The starting design was an 88-residue helical minibinder directed at a mobile element protein from Bacilli, or possibly one domain of it. It had no well-defined position on the target. All structures and effects below came from structure prediction, and real binding may differ.

Target: MIKQLTDQSGILLTDITYIPLNHTWCYLASVYNPVTRRVIAYQLNTQMTKELATNVITQVMAQAVKPQIIHSDMGSQYTSDLFKNTLSKYGIKHSYSRKGQPGDNARIESFHSILKREYVNFQDFKTIHEAIAGIDNYIRWYNSDRISLVA

Starting design: GKRREYFEKQDEFGEYAMEIDKIISFIDEMEDFEELGKRVASLGEKGEKALKRMRELAASESDLEKIKSNAELFKEKVKEALELVRAQ

Backbone model:
């Protein structure tokens, strides 16, 4: 595995990706640990709400381990006052991918690509509830069984 | 291959669709009308570029429906933003 700039202890990555549904769509926000290669938090929503990016941070903070840094791209959801204030409230530093530096967020982008290639692209989700159930089952497998198989 | 290219185009389409939804959310969240007035022209331009790219990438009737929905809502939100700024 090629080392990335963000492959550091105490840093988590976050990003949002597009998940197609039949005749509609949804968005998946994820938080990913690039060192352990585990998905720490995720949420789907049919709407790009201001809370989608921050709700996954709240999920992380409900766990025993507090990250030192959350890393994201420069998307408007991550430069918003809501997102910045949420991180400040928890005492988490915010790191941004540098413009023109495609490797800075590569590990979470790779997870989203794997999720699509291995699972989502073979599905015909009719509803967001089907997508939630399917992706939840995939991520449980990803975190426990897939990681041990690929070492 | 044709399958890999199809999914790559679908992913790119989705990124532009998300960009439109993010612009809509930003306009809905903005309470500082002076700052909104400074940004509305660039947000309008960015959204129109995203819609153009979506039209170029569309591969299905579902994609065309998404473009129509995004275009209608985006234009409505930009119009509302301009009206709010002018009312100040």

Each mutant was made from, and compared with, the working design, meaning the best up to that point.

## Mutant 1: F7Y/E15D

F7Y/E15D was expected to be a weaker binder than the starting design. It added a hydroxyl to an aromatic ring and shortened an acidic side chain, both in helix 1. Neither design docked convincingly, so no contacts could explain the difference.

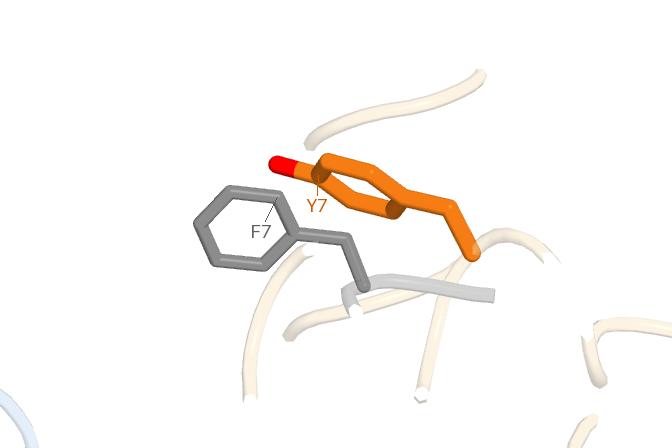
F7Y with the earlier binder overlaid on the mutant pose, the old side chain gray and the new orange; target residues, blue in close-ups, are too distant to appear. Here and below, any dashes link polar atoms that lie close in one sampled model; the text counts only contacts that most of the models share.

## Mutant 2: D21W/E65T

The prediction for D21W/E65T was a weaker binder. A large indole replaced a carboxylate in helix 1, and helix 3 lost a negative charge. The binder's placement remained uncertain, leaving no structural explanation.

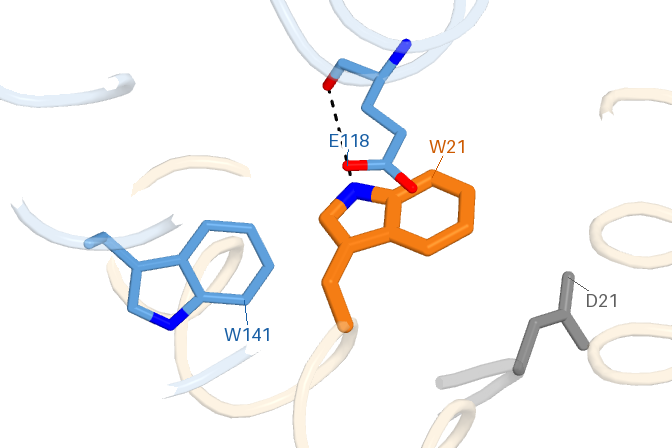
D21W and target E118 and W141, with the earlier binder overlaid on the mutant pose.

## Mutant 3: A17G/M18H

With A17G/M18H, the design was expected to bind more weakly. Glycine tends to destabilize a helix, and histidine is more polar than methionine, but without a reliable complex neither effect could be tied to the result.

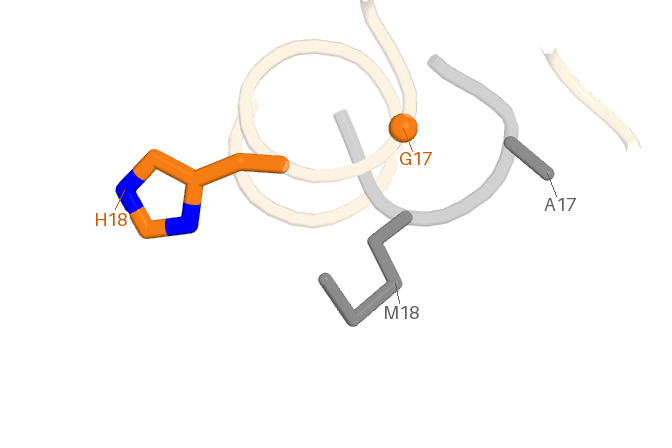
A17G/M18H with the earlier binder overlaid on the mutant pose and no target residue near enough to show.

## Mutant 4: E29Y/K66Y

E29Y/K66Y was expected to be a much stronger binder and became the working design. A well-defined complex appeared for the first time. Binder Y66, in helix 3, hydrogen-bonded to target Y18 and lay against target P20 and L21. Binder Y29, in the loop after helix 1, rested on target K50, S80 and D81.

Tyrosine offers both a broad ring and a hydroxyl, which plausibly suited the largely nonpolar patch around target P20 better than lysine had. This mutant alone could not apportion the gain between the two mutations.

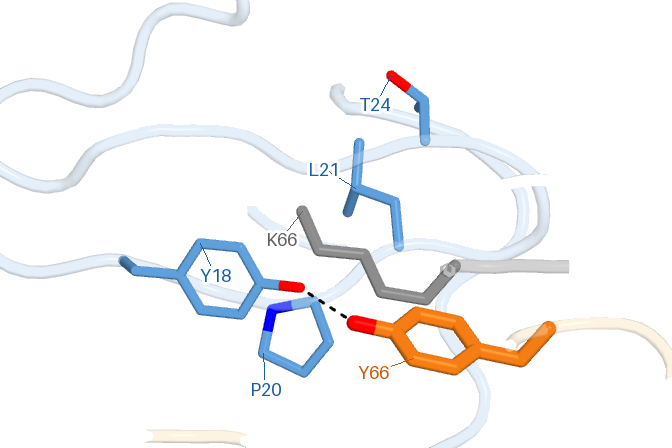
K66Y and target Y18, P20, L21 and T24, with the earlier binder overlaid on the mutant pose.

## Mutant 5: Y29L/L73K

A much weaker binder was predicted for Y29L/L73K, and the defined pose was lost. Binder Y29 had covered target K50, S80 and D81, while L73, in helix 3, had leaned on target T24 and W25. The mutations put a purely nonpolar side chain on a polar patch and a charge beside a tryptophan. Either mismatch could have been responsible.

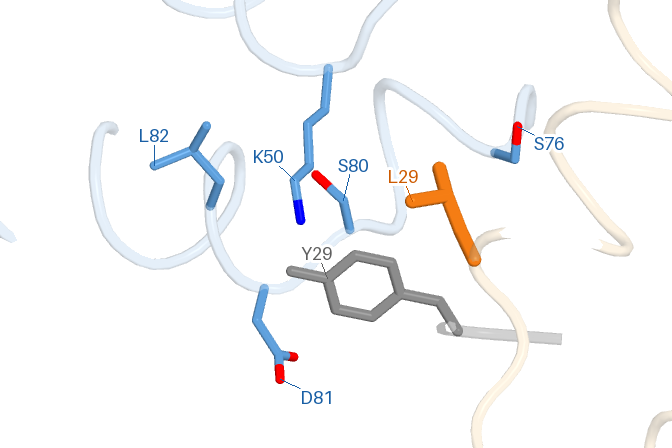
Y29L with target K50, S76, S80, D81 and L82.

## Mutant 6: A17L/F26W

Introducing A17L/F26W into helix 1 gave a design expected to bind much more weakly, although it still docked. Binder L17 kept the alanine's contact with target W25 and also reached target Y18. Binder W26 retained the phenylalanine's contacts with target K50, S76 and Q77, gained M48 and T49, and lost S80.

Elsewhere, binder F13 left target W25, and the hydrogen bond from binder S69 moved to the backbone of target H23. The bulkier side chains may have nudged a closely fitted helix out of place.

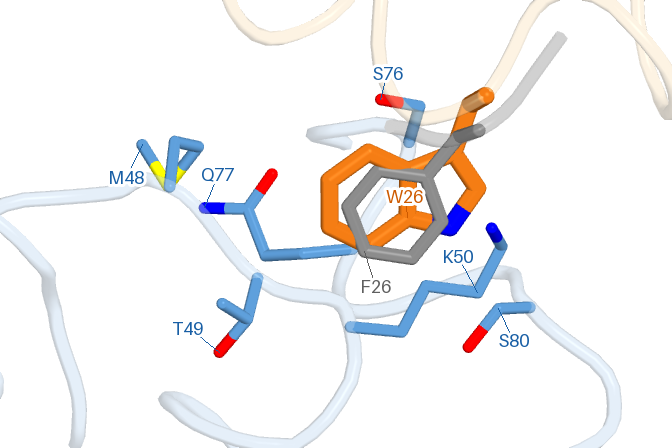
F26W with target M48, T49, K50, S76, Q77 and S80.

## Mutant 7: Q10L/Y66K

Q10L/Y66K was expected to be a far weaker binder. Binder Q10, in helix 1, had touched target P20, and Y66 had engaged target Y18, P20 and L21. With the original lysine back at 66, docking became uncertain even though binder Y29 remained. This suggested that Y66 was an anchor, although Q10L may have contributed to the loss.

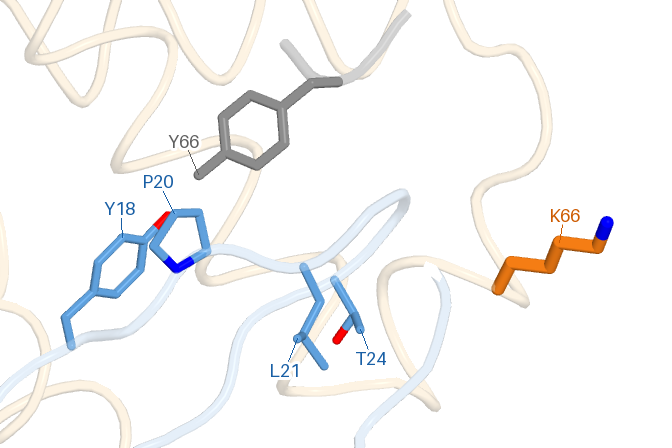
Y66K and target Y18, P20, L21 and T24, with the mutant overlaid on the earlier pose.

## Mutant 8: F26L/Y66S

Predicted binding was much weaker for F26L/Y66S, which had no dependable placement. Binder F26 had sat among target K50, S76, Q77 and S80, where leucine would offer less flat surface. Serine at 66 kept a hydroxyl but was probably too short to reach target Y18 or cover P20 and L21. Both rings went at once, so their costs could not be separated.

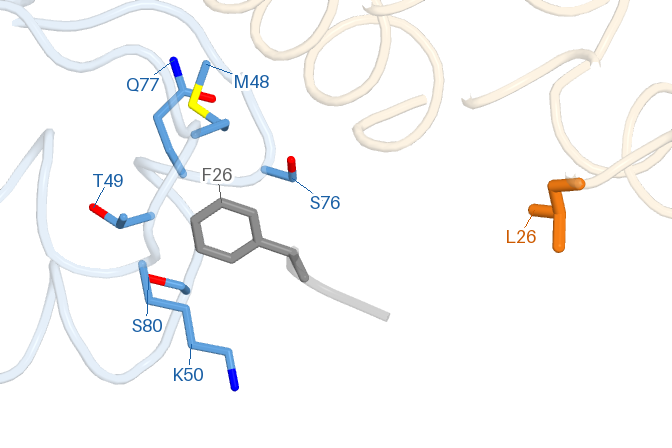
F26L and target M48, T49, K50, S76, Q77 and S80, with the mutant overlaid on the earlier pose.

## Mutant 9: S25V/S69N

The S25V/S69N mutant was expected to be a much weaker binder. Binder S25, in helix 1, had touched target M48 and hydrogen-bonded to its backbone, while S69, in helix 3, had hydrogen-bonded to target H23. Valine has no side-chain hydrogen-bonding group, and asparagine places its polar atoms farther out than serine. Either change might explain why the complex was no longer well defined.

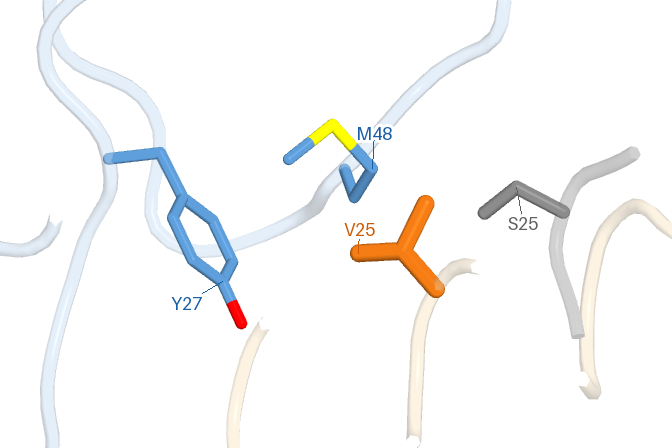
S25V and target Y27 and M48, with the mutant overlaid on the earlier pose.

## Mutant 10: K22W/E65Y

For K22W/E65Y, the expectation was a far weaker binder, and no clear pose survived. Binder K22, in helix 1, had lain along target M48 and Q77 and hydrogen-bonded to Q77, whereas E65 had only grazed target H23. A rigid indole may have been unable to fit where the flexible lysine did, though an effect of the new tyrosine could not be excluded.

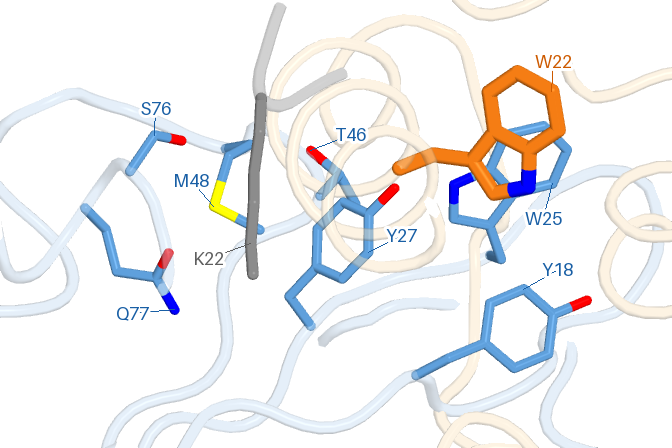
K22W and target Y18, W25, Y27, T46, M48, S76 and Q77, with the mutant overlaid on the earlier pose.

## Mutant 11: M18L/E65Q

M18L/E65Q was expected to bind about as well as the working design and was not carried forward. Binder L18 met the same target residues as the methionine, I16, Y27 and M48, consistent with a hydrophobic site that accepted either side chain. Binder Q65 gave up the glutamate's marginal contact with target H23, and binder S25 no longer rested against target M48, with little net effect.

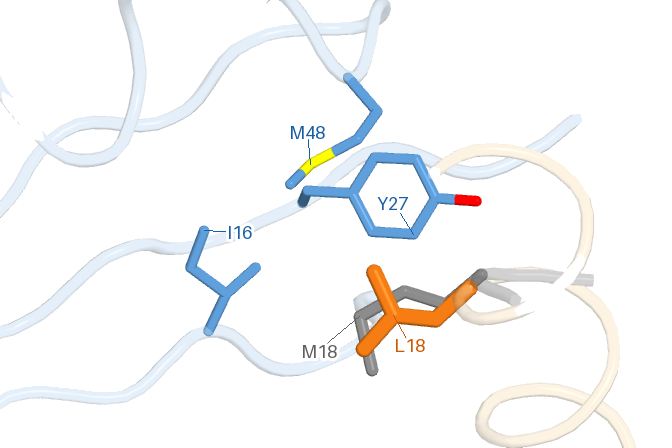
M18L with target I16, Y27 and M48.

## Mutant 12: S25E/Y29E

S25E/Y29E was expected to be a stronger binder and became the working design, retaining Y66. Binder S25 had hydrogen-bonded to the backbone of target M48. The longer E25 extended along target M48, T49 and K50 and bonded to the backbone of K50 instead. Binder E29, a return to the starting residue, stayed against target S80 and D81, but now formed a salt bridge with K50 and a hydrogen bond to the D81 backbone.

Each glutamate also approached a like charge, binder E25 near target E51 and binder E29 near target D81. The new polar interactions apparently outweighed that repulsion, although neither mutation was tested alone.

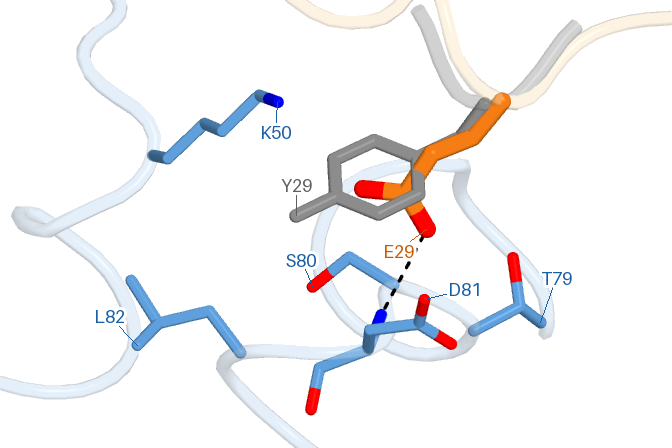
Y29E with target K50, T79, S80, D81 and L82.

## Mutant 13: F13L/K77Y

A far weaker binder was expected from F13L/K77Y, and its position on the target was unresolved. Binder F13, in helix 1, had contacted target Y18 and W25, and K77, in helix 3, had also lain against W25. Leucine may have covered those rings less well, or tyrosine may have crowded the tryptophan where a slender lysine had fitted.

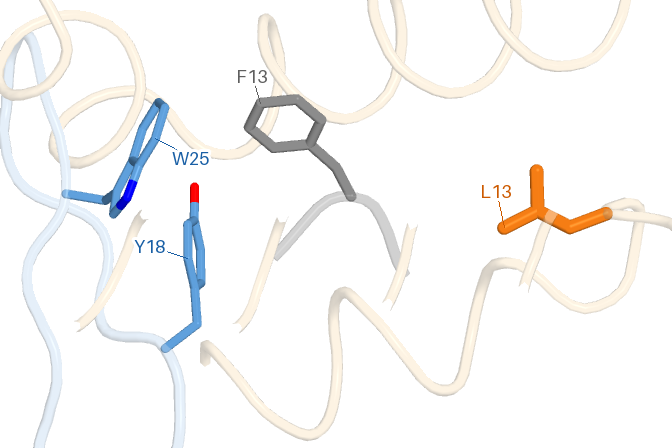
F13L and target Y18 and W25, with the mutant overlaid on the earlier pose.

## Mutant 14: E25K/N70S

E25K/N70S made the design a much weaker binder in the prediction, without a settled pose. Lysine at 25 would bring a positive charge toward target K50 and could not accept a backbone hydrogen bond as glutamate can. Binder N70, in helix 3, had touched target W25, which the shorter serine might not reach. Both were plausible causes.

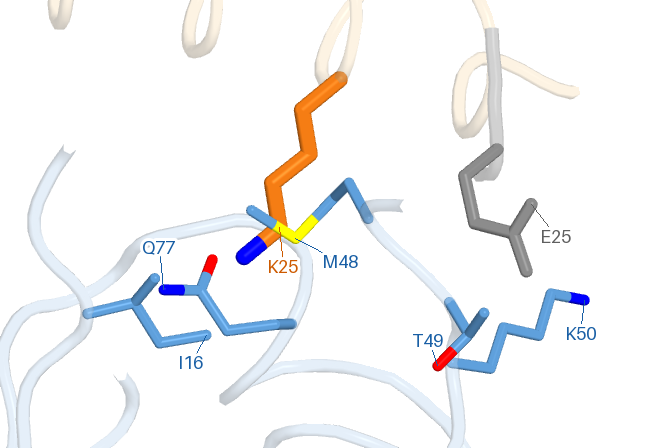
E25K and target I16, M48, T49, K50 and Q77, with the mutant overlaid on the earlier pose.

## Mutant 15: E25D/E29A

The E25D/E29A pair was expected to bind much more weakly, and docking became unreliable. Aspartate kept the charge at 25 but may have been too short to reach the backbone of target K50. Alanine at 29 could form neither the salt bridge to target K50 nor the side-chain bond to the D81 backbone. The result pointed to the importance of this region without isolating either glutamate.

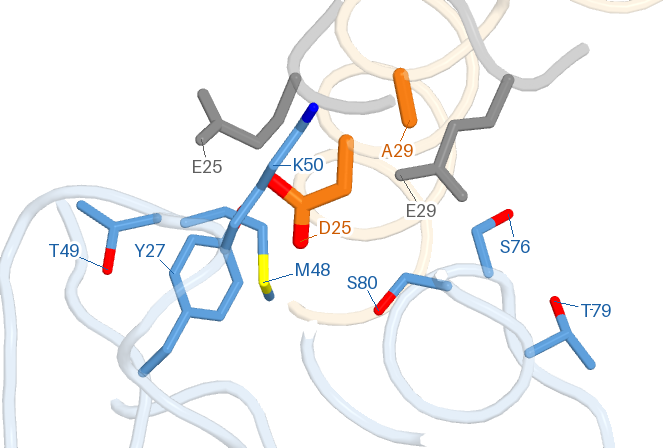
E25D/E29A and target Y27, M48, T49, K50, S76, T79 and S80, with the mutant overlaid on the earlier pose.

## Mutant 16: F7T/D21L

With F7T/D21L, a much weaker binder was predicted, and the pose was lost. In helix 1, binder F7 had rested on target N121, while D21 had hydrogen-bonded to target Y27 and touched M48. Threonine offered less surface than the ring, and leucine could not pair with a tyrosine hydroxyl, so either mutation may have removed needed support.

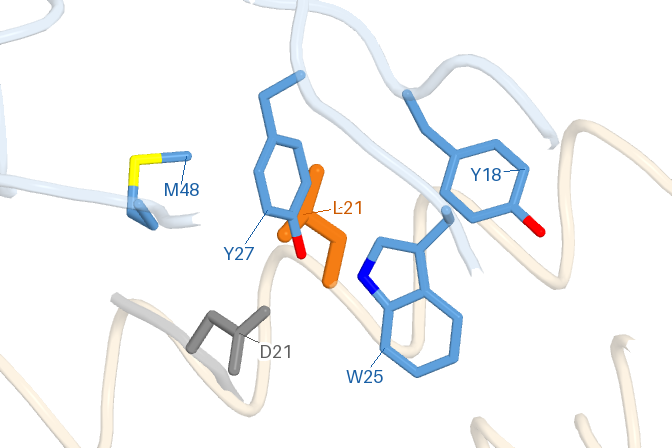
D21L and target Y18, W25, Y27 and M48, with the mutant overlaid on the earlier pose.

## Mutant 17: G14L/S62K

G14L/S62K was expected to be neither a clearly stronger nor a clearly weaker binder, and the working design was kept. In helix 1, binder G14 had only brushed target Y18, whereas L14 contacted Y18, P20 and W25. In helix 3, K62 turned the serine's faint contact with target D124 into a salt bridge. Binder D11 and E15 also gained contacts with target Y18.

However, binder D11 lost its salt bridge to target K116, F13 left target Y18, and Y66 lost its hydrogen bond to that residue. The gains and losses appeared to cancel.

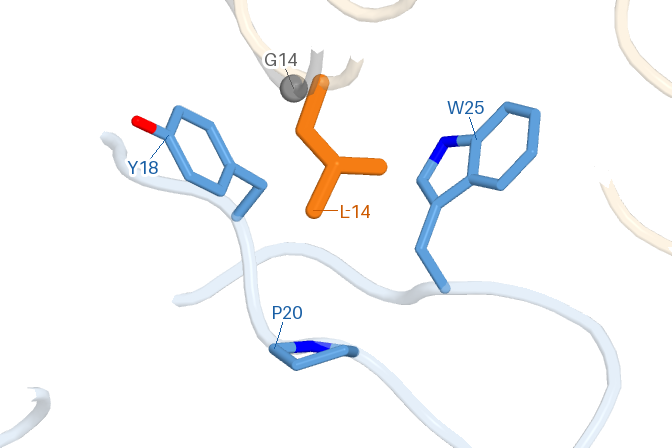
G14L with target Y18, P20 and W25.

## The final design and the target's preferences

The best design overall was mutant 12, which had a well-defined interface and was expected to be a much stronger binder than the starting design. Because position 29 had reverted, it differed from the start only by S25E/K66Y.

Final design: GKRREYFEKQDEFGEYAMEIDKIIEFIDEMEDFEELGKRVASLGEKGEKALKRMRELAASESDLEYIKSNAELFKEKVKEALELVRAQ

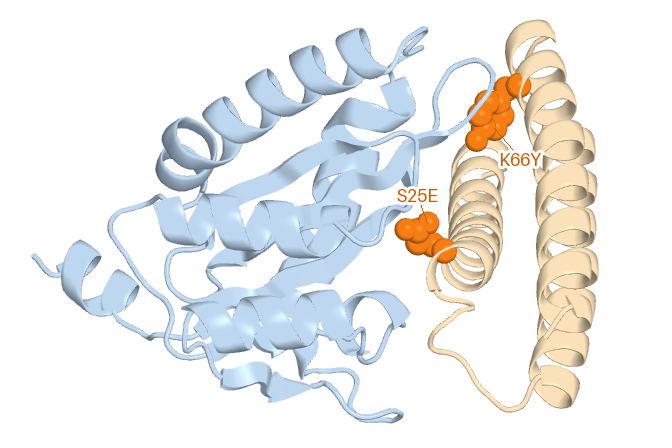
The final complex, with the target pale blue, the binder pale orange and the side chains that differ from the start as orange spheres.

The predictions favored a binder that covered the target's exposed rings with helices 1 and 3. Tyrosine at binder position 66 supplied both a ring for target P20 and L21 and a hydrogen bond to Y18. Binder F13, a small A17, N70, L73 and K77 surrounded target W25, and methionine or leucine at 18 suited the hydrophobic patch of target I16, Y27 and M48.

Around target K50, the predictions favored long acidic side chains at binder positions 25 and 29, alongside a salt bridge from D28 and the ring of F26. Binder D21, K22 and S69 provided hydrogen bonds to target Y27, Q77 and H23, respectively.

Because mutations came in pairs, these preferences remained inferences. The predictions argued against removing the ring at 66, enlarging 17 and 26 together, placing charge at 73, shortening or reversing the acid at 25, and exchanging hydrogen-bonding residues for hydrophobic ones. Added contacts offered no expected advantage when they displaced existing ones.